Student: What is the starting design, and how does it sit on its target?

Tutor: It is a nanobody against a DUF4279 domain-containing protein from Verminephrobacter aporrectodeae.

Target: MLLPLWSTLTSQCGDTMTQQKKVPNHVYTVELRFLGEPSEISDRLNLKPSNSFSKKQNQKMKRPRRPYWGYSGRGEAGYLRKWESLGDGLKFLLEILRSRKSEIIAIGHQFDGHWWCVHFQSSFNGGPTLSPQLLAEVGSYEMPLCIDDYHVSEE

Starting binder: QVQLVESGGGSVQAGGSLRLSCAASGRTDSIYNMAWFRQAPGKERENVAVIFLGLGFTYYAESVKGRFTISRDNAKNTVYLQMNSLKPEDTAVYYCAASTSPDIYTGSPDSFDYWGQGTQVTVSS

Co-folded model of the target and the binder:
Amino acid sequence: MLLPLWSTLTSQCGDTMTQQKKVPNHVYTVELRFLGEPSEISDRLNLKPSNSFSKKQNQKMKRPRRPYWGYSGRGEAGYLRKWESLGDGLKFLLEILRSRKSEIIAIGHQFDGHWWCVHFQSSFNGGPTLSPQLLAEVGSYEMPLCIDDYHVSEE
Amino acid sequence: QVQLVESGGGSVQAGGSLRLSCAASGRTDSIYNMAWFRQAPGKERENVAVIFLGLGFTYYAESVKGRFTISRDNAKNTVYLQMNSLKPEDTAVYYCAASTSPDIYTGSPDSFDYWGQGTQVTVSS
């Protein structure tokens, strides 16, 4: 708990929740990302990406970018668009991806594989705490974990 | 395919205001994030503001925070940059950018798939 809460402004007893909208102090997004042709990576992993960008799409862009393949688990049971815990988001992806671990490692160097995380915050300070067990499992994929941080406001 | 067209640039005295518009057309239902970037002569393109349409957040570079406001009009597929208390240092070509990547974001230009042609903003002292 980062700040004191008053019951008239909290979610503890109902109706005041419908009158208040706040950005959580910390929100995370997480993705497994490879840089390369999406169809090739999808075939190698037997997994459809959550988002991707192909060479064909680049041909029509004013400023071309590298093709990429990204997987966030969108569409799967338990998916959250806004994770309040980076650890929970990573655990969610690992549950889905474990059966493909060998294939992920095999293509990781070829396609610049990495865990892409974004941290959105409205608080003065703070960040994720990751357990040793989670860090060990993430590390066993032999790819970097990247975190990008933004101080944001509610639209 | 998405097309972006900026408008609203021009010349203004320091302390003045301008409002930029970025009209999106084409497959606009695939846009998840929109941003304004700017580039002064001899400098690298830098992020000014982002609106994370899917998440409902806004972000501002420190140099413009409190002076600039990014907003949207979904009915018109248009994003705005209201620029108040303009300074000569704000002189640049301003670019609108869009991303079709719902789960990935960064303030880097590399995160944006589509770009407008830019609109000049000149702030004189």

Numbering runs sequentially along each chain, without an antibody scheme. The binder's CDR2 loop lies against the target's Phe120 and C-terminal tail, while CDR3 reaches across its strands to Arg65 and Arg74. All structures and binding effects here are computed, and none has been tested experimentally.

Student: Binder Leu55 packs against target Arg81, Lys82 and Phe120, and binder Tyr59 against Tyr150. Is changing leucine 55 to threonine and tyrosine 59 to leucine likely to hurt the interaction?

Tutor: Yes, it likely hurts badly. No reliable pose emerges. Both side chains shrink and may leave gaps, though neither can be blamed alone. The template, our best design so far, remains the starting one.

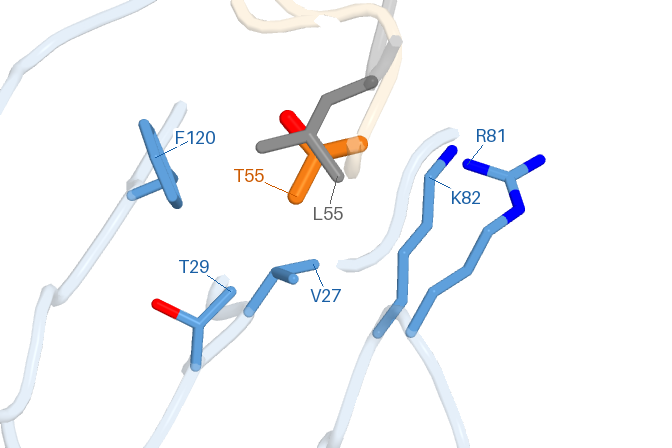
Leucine 55 to threonine near target Arg81, Lys82 and Phe120, with the old side chain gray, the new one orange and target residues blue. The close-ups each come from a single predicted structure, whose polar contacts are dashed; the text counts only contacts that most of the models share.

Student: Binder Phe57 touches target Val23, Val27, Phe120 and Val152, and binder Ser101 hydrogen-bonds to Tyr68. Would phenylalanine 57 to aspartate with serine 101 to alanine give me a better binder?

Tutor: No, a far worse one is predicted, with no dependable placement. A charge among greasy side chains is probably costly, and alanine also lacks serine's hydroxyl.

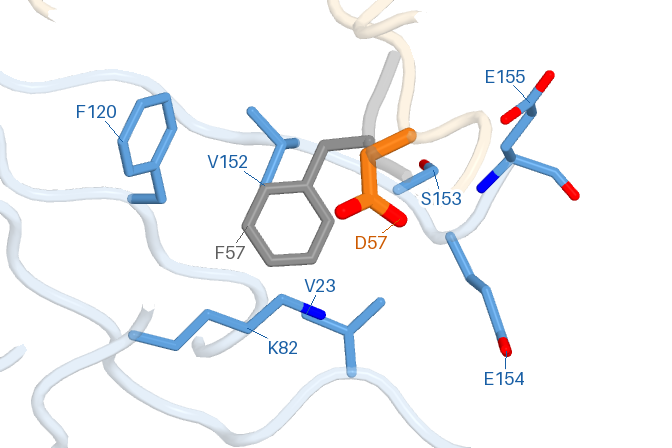
Phenylalanine 57 to aspartate, laid onto the earlier pose, near target Val23, Phe120 and Val152.

Student: Back at the binder's contacts with target Phe120 and Tyr150, do leucine 55 to asparagine and tyrosine 59 to phenylalanine damage the interface?

Tutor: Yes, binding likely suffers severely, and the pose is again uncertain. Position 59 keeps its ring this time, so I suspect the loss of leucine's nonpolar bulk.

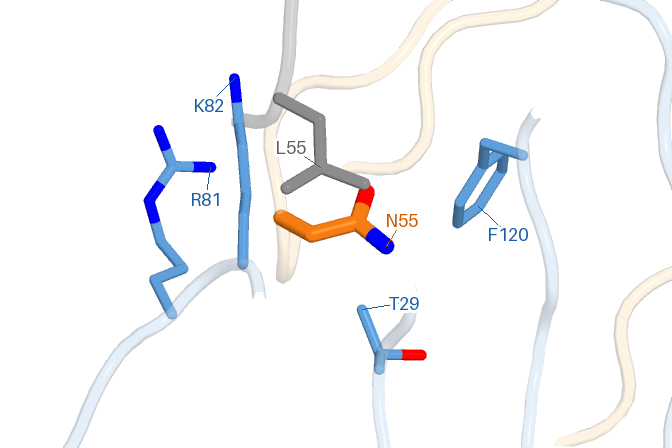
Leucine 55 to asparagine near target Arg81, Lys82 and Phe120.

Student: Binder Gly54 makes a backbone hydrogen bond with target Arg81, and Ser101 bonds to Tyr68. Suppose glycine 54 to glutamate and serine 101 to glutamine were present. Would the binder be poorer?

Tutor: No, it is predicted to be better, and becomes the template. Glu54 forms a salt bridge with target Arg74 and rests against Arg81, while Gln101 bonds to Arg65 as well as Tyr68. Both longer side chains plausibly suit this arginine-rich surface.

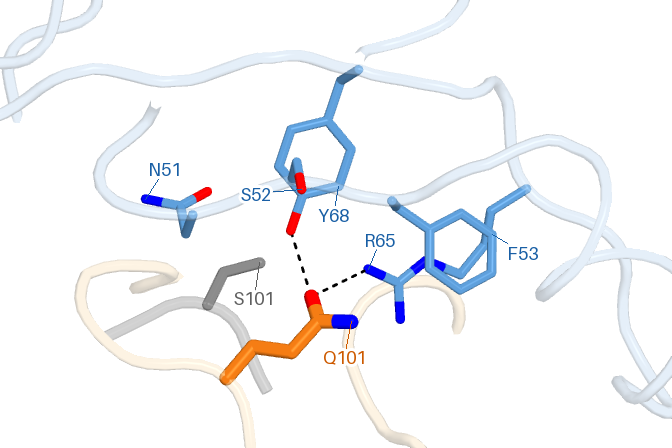
Serine 101 to glutamine near target Asn51, Arg65 and Tyr68.

Student: Binder Phe52 and Leu55 both lean on target Phe120. Would phenylalanine 52 to valine and leucine 55 to valine hurt?

Tutor: Yes, they are expected to hurt greatly, leaving no trustworthy pose. Valine is nonpolar but short, so reach probably matters here too. The template stays.

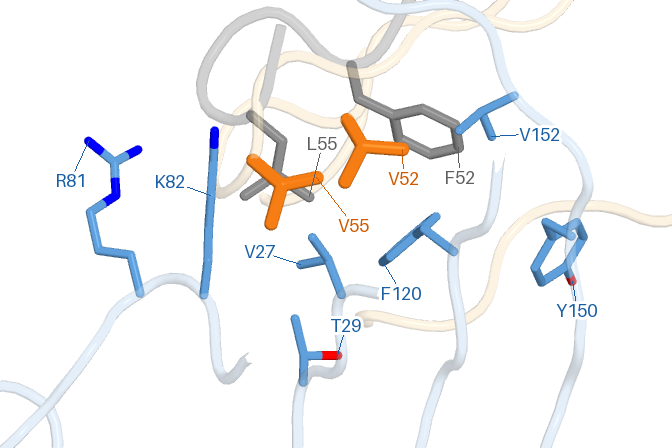
Leucine 55 to valine and phenylalanine 52 to valine around target Phe120.

Student: Binder Thr58 pairs its backbone with target Ser153 and touches Glu155. Would threonine 58 to isoleucine make a better binder?

Tutor: Yes, a better one is predicted, and we carry it forward. Ile58 keeps the same contacts, while binder Phe57 gains target Lys82 and binder Pro102 gains Arg74. The loops may settle differently, but the local contacts don't explain the gain.

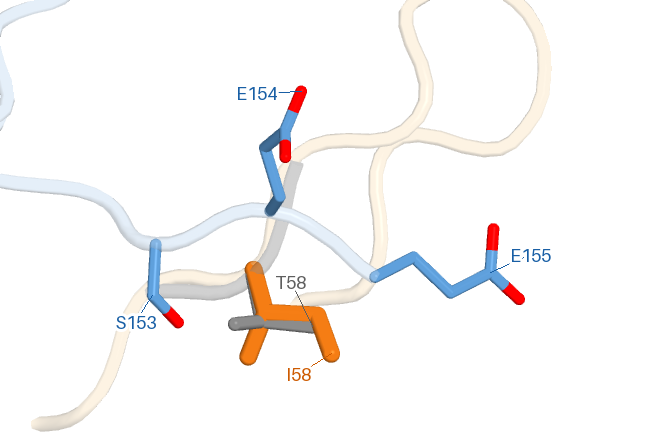
Threonine 58 to isoleucine beside target Ser153, Glu154 and Glu155.

Student: Binder Thr106 now hydrogen-bonds to target Tyr150, and binder Ser111 only grazes Arg65. Do threonine 106 to serine and serine 111 to glycine damage the interface?

Tutor: No, binding likely benefits, and both join the template. Yet Ser106 hardly reaches Tyr150, Gly111 stays peripheral, and binder Asp113 loses its salt bridge to target Arg65. The contacts offer no explanation.

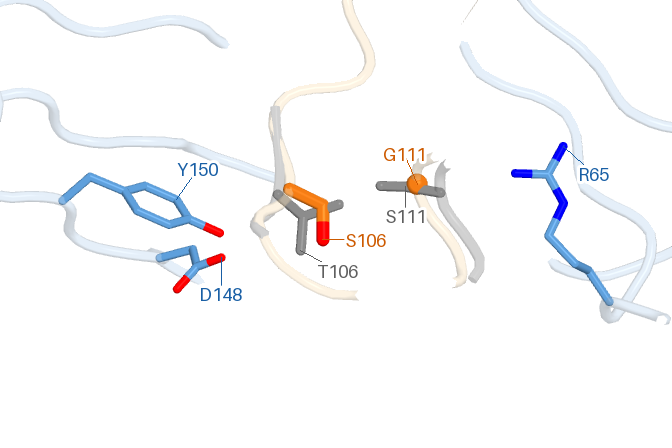
Threonine 106 to serine and serine 111 to glycine near target Arg65, Asp148 and Tyr150.

Student: Binder Ile58 lies along target Ser153 and Glu155, and Gly111 skims Arg65. With isoleucine 58 to threonine and glycine 111 to serine, would the binder be poorer?

Tutor: Yes, much poorer by prediction, so both reversions are dropped. Their own contacts are unchanged, although binder Pro102 loses a backbone bond to target Asn51. The direction fits isoleucine's earlier benefit, but the size is unexplained.

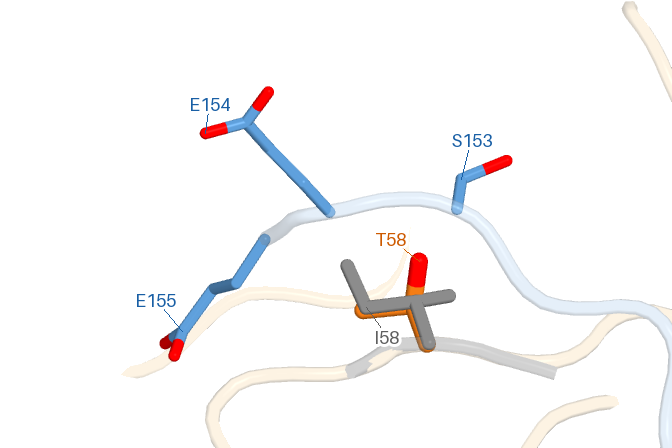
Isoleucine 58 to threonine beside target Ser153, Glu154 and Glu155.

Student: With binder Ile58 on that same tail and Ser106 brushing target Tyr150, are isoleucine 58 to leucine and serine 106 to tyrosine likely to hurt?

Tutor: Yes, they likely do. Leu58 keeps the tail contacts and Tyr106 packs against Tyr150, but binder Asp103 trades its salt bridge with target Arg74 for one with Arg81. The bulky ring may displace CDR3, or position 58 may prefer isoleucine's shape.

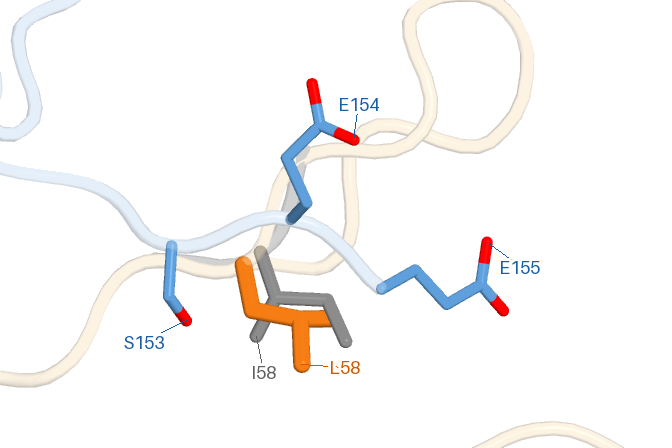
Isoleucine 58 to leucine beside target Ser153, Glu154 and Glu155.

Student: Binder Ile104 touches target Asn51 and Tyr68, and binder Gly107 makes a backbone bond to Tyr150. Would isoleucine 104 to valine and glycine 107 to valine improve the binder?

Tutor: Yes, the prediction improves, making this the template. Val104 adds target Trp116 to its contacts, Val107 packs against Tyr150 while keeping the bond, and binder Asp113 regains Arg65. Compact nonpolar groups seem to fit these aromatics, though the credit can't be divided.

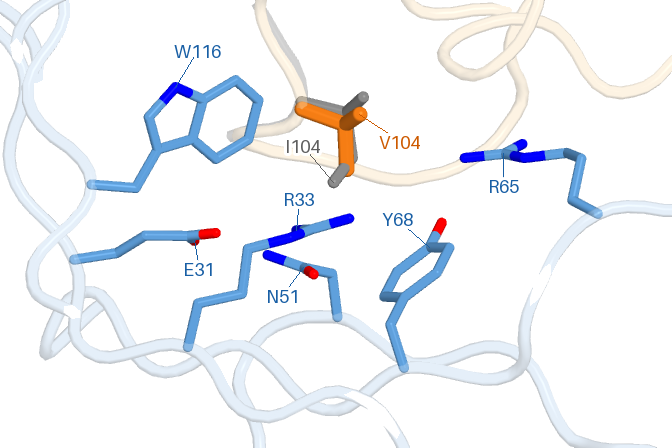
Isoleucine 104 to valine near target Asn51, Tyr68 and Trp116.

Student: Binder Glu54 now forms salt bridges with target Arg74 and Arg81, while Gly111 scarcely meets Arg65. Do glutamate 54 to leucine and glycine 111 to alanine damage the interface?

Tutor: Yes, binding likely suffers. Leu54 still rests on Arg81 but cannot pair with either charge, which is the probable cost, since Ala111 remains marginal.

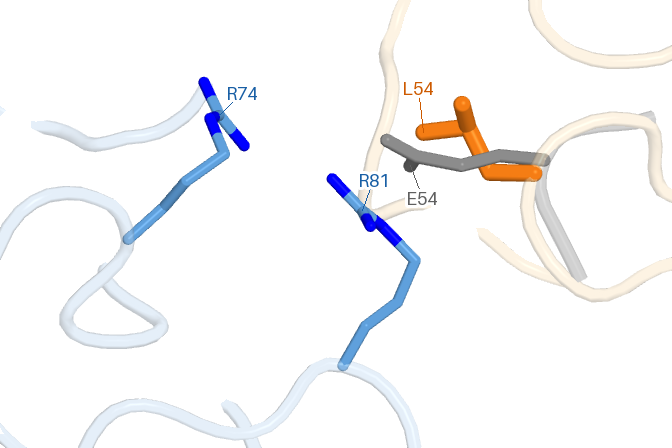
Glutamate 54 to leucine near target Arg74 and Arg81.

Student: Binder Gly56 pairs its backbone with target Glu155, and Phe57 sits among Val27, Lys82, Phe120 and Val152. Would glycine 56 to lysine and phenylalanine 57 to tyrosine leave a poorer binder?

Tutor: No, it is modelled as about equally good, and the template stays. Both positions keep their partners, presumably because the backbone bond needs no particular side chain and tyrosine preserves the ring.

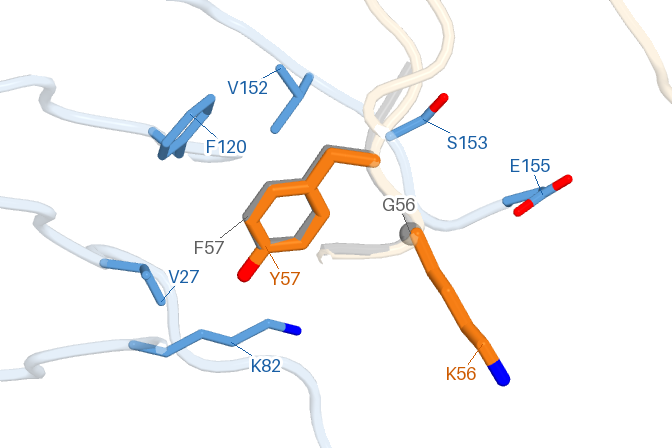
Phenylalanine 57 to tyrosine and glycine 56 to lysine near target Val27, Phe120, Val152 and Glu155.

Student: Binder Tyr105 covers target Thr29, Val118 and Phe120. Is tyrosine 105 to glycine likely to hurt?

Tutor: Yes, weaker binding is expected. Glycine hardly touches that patch, and binder Gln101 and Pro102 lose contacts with target Asn51. The ring probably both fills space and steadies the loop.

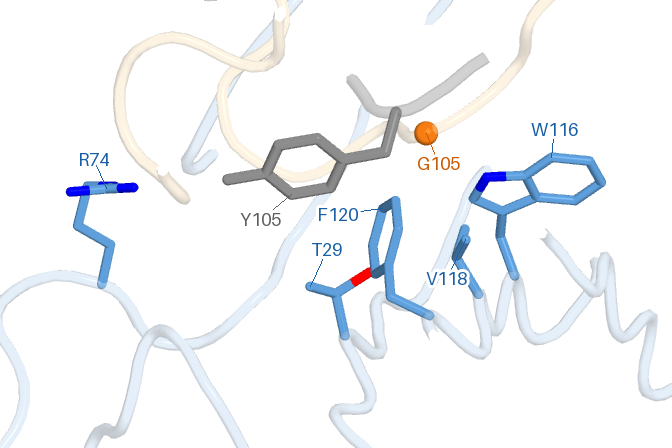
Tyrosine 105 to glycine near target Thr29, Val118 and Phe120.

Student: Binder Glu54 pairs with target Arg74 and Arg81, and binder Asp103 bonds to Ser72, Tyr79 and Arg74. Would glutamate 54 to aspartate with aspartate 103 to alanine bind better?

Tutor: No, far worse in the prediction. Asp54 keeps only a backbone bond to Arg81, and Ala103 loses the polar network. Aspartate may be too short at 54, and together the replacements strip Arg74 of its acidic partners.

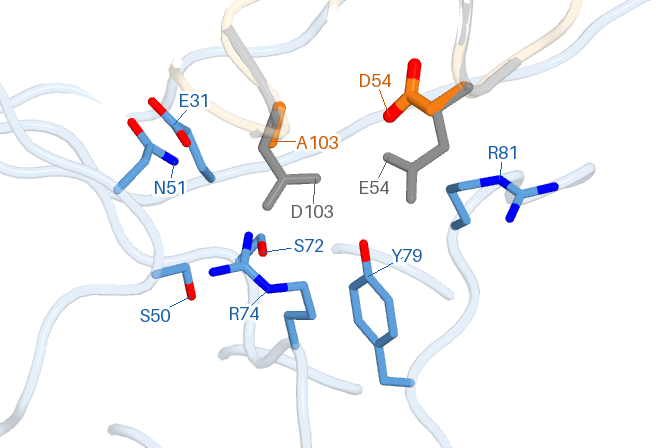
Aspartate 103 to alanine and glutamate 54 to aspartate near target Ser72, Arg74, Tyr79 and Arg81.

Student: Returning to the binder's ring over target Thr29, Val118 and Phe120, does tyrosine 105 to isoleucine damage the interface?

Tutor: Yes, binding likely suffers. Ile105 retains Val118 and Phe120 but misses Thr29, and binder Val104 and Ser106 lose target Trp116. Nonpolar character apparently isn't enough without tyrosine's reach.

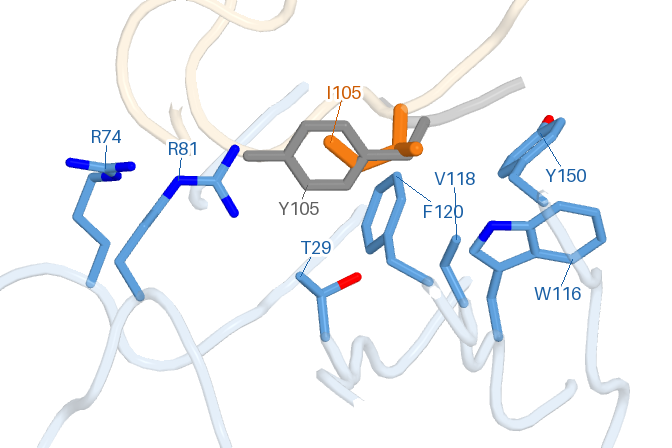
Tyrosine 105 to isoleucine near target Thr29, Trp116, Val118 and Phe120.

Student: Which design comes out best overall?

Tutor: The template from the tenth trial, carrying Glu54, Ile58, Gln101, Val104, Ser106, Val107 and Gly111. It is predicted to bind far better than the start, with a confidently modelled interface.

Final binder: QVQLVESGGGSVQAGGSLRLSCAASGRTDSIYNMAWFRQAPGKERENVAVIFLELGFIYYAESVKGRFTISRDNAKNTVYLQMNSLKPEDTAVYYCAASTQPDVYSVSPDGFDYWGQGTQVTVSS

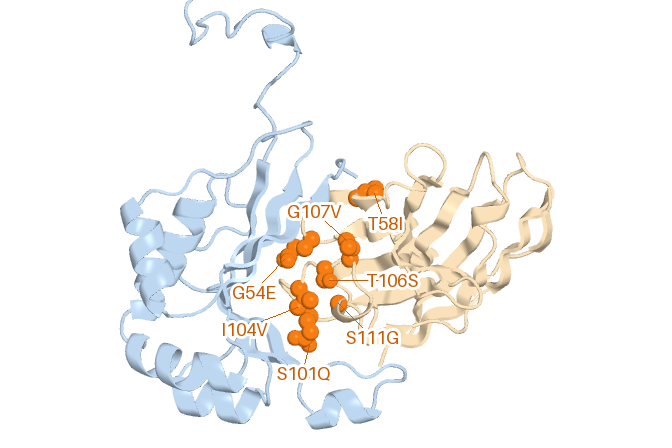
The final complex, with the target pale blue, the binder pale orange and the side chains that differ from the start as orange spheres.

Student: So what does this target want from a binder?

Tutor: The predictions favor large nonpolar or aromatic side chains around target Phe120: binder Phe52, Leu55, Tyr105, and phenylalanine or tyrosine at 57. They favor Glu54 and Asp103 facing the target's Arg74 and Arg81 patch, and Gln101 bonding nearby. Backbone pairing at 56 and 58 holds the target's tail, with isoleucine preferred at 58, while valines at 104 and 107 suit target Trp116 and Tyr150.

They disfavor shrinking the side chains around Phe120, placing a charge at 57, shortening or neutralizing the acids, and possibly adding bulk at 106. Only the preferences at 58 and 105 rest on single replacements; the others are inferred from paired changes.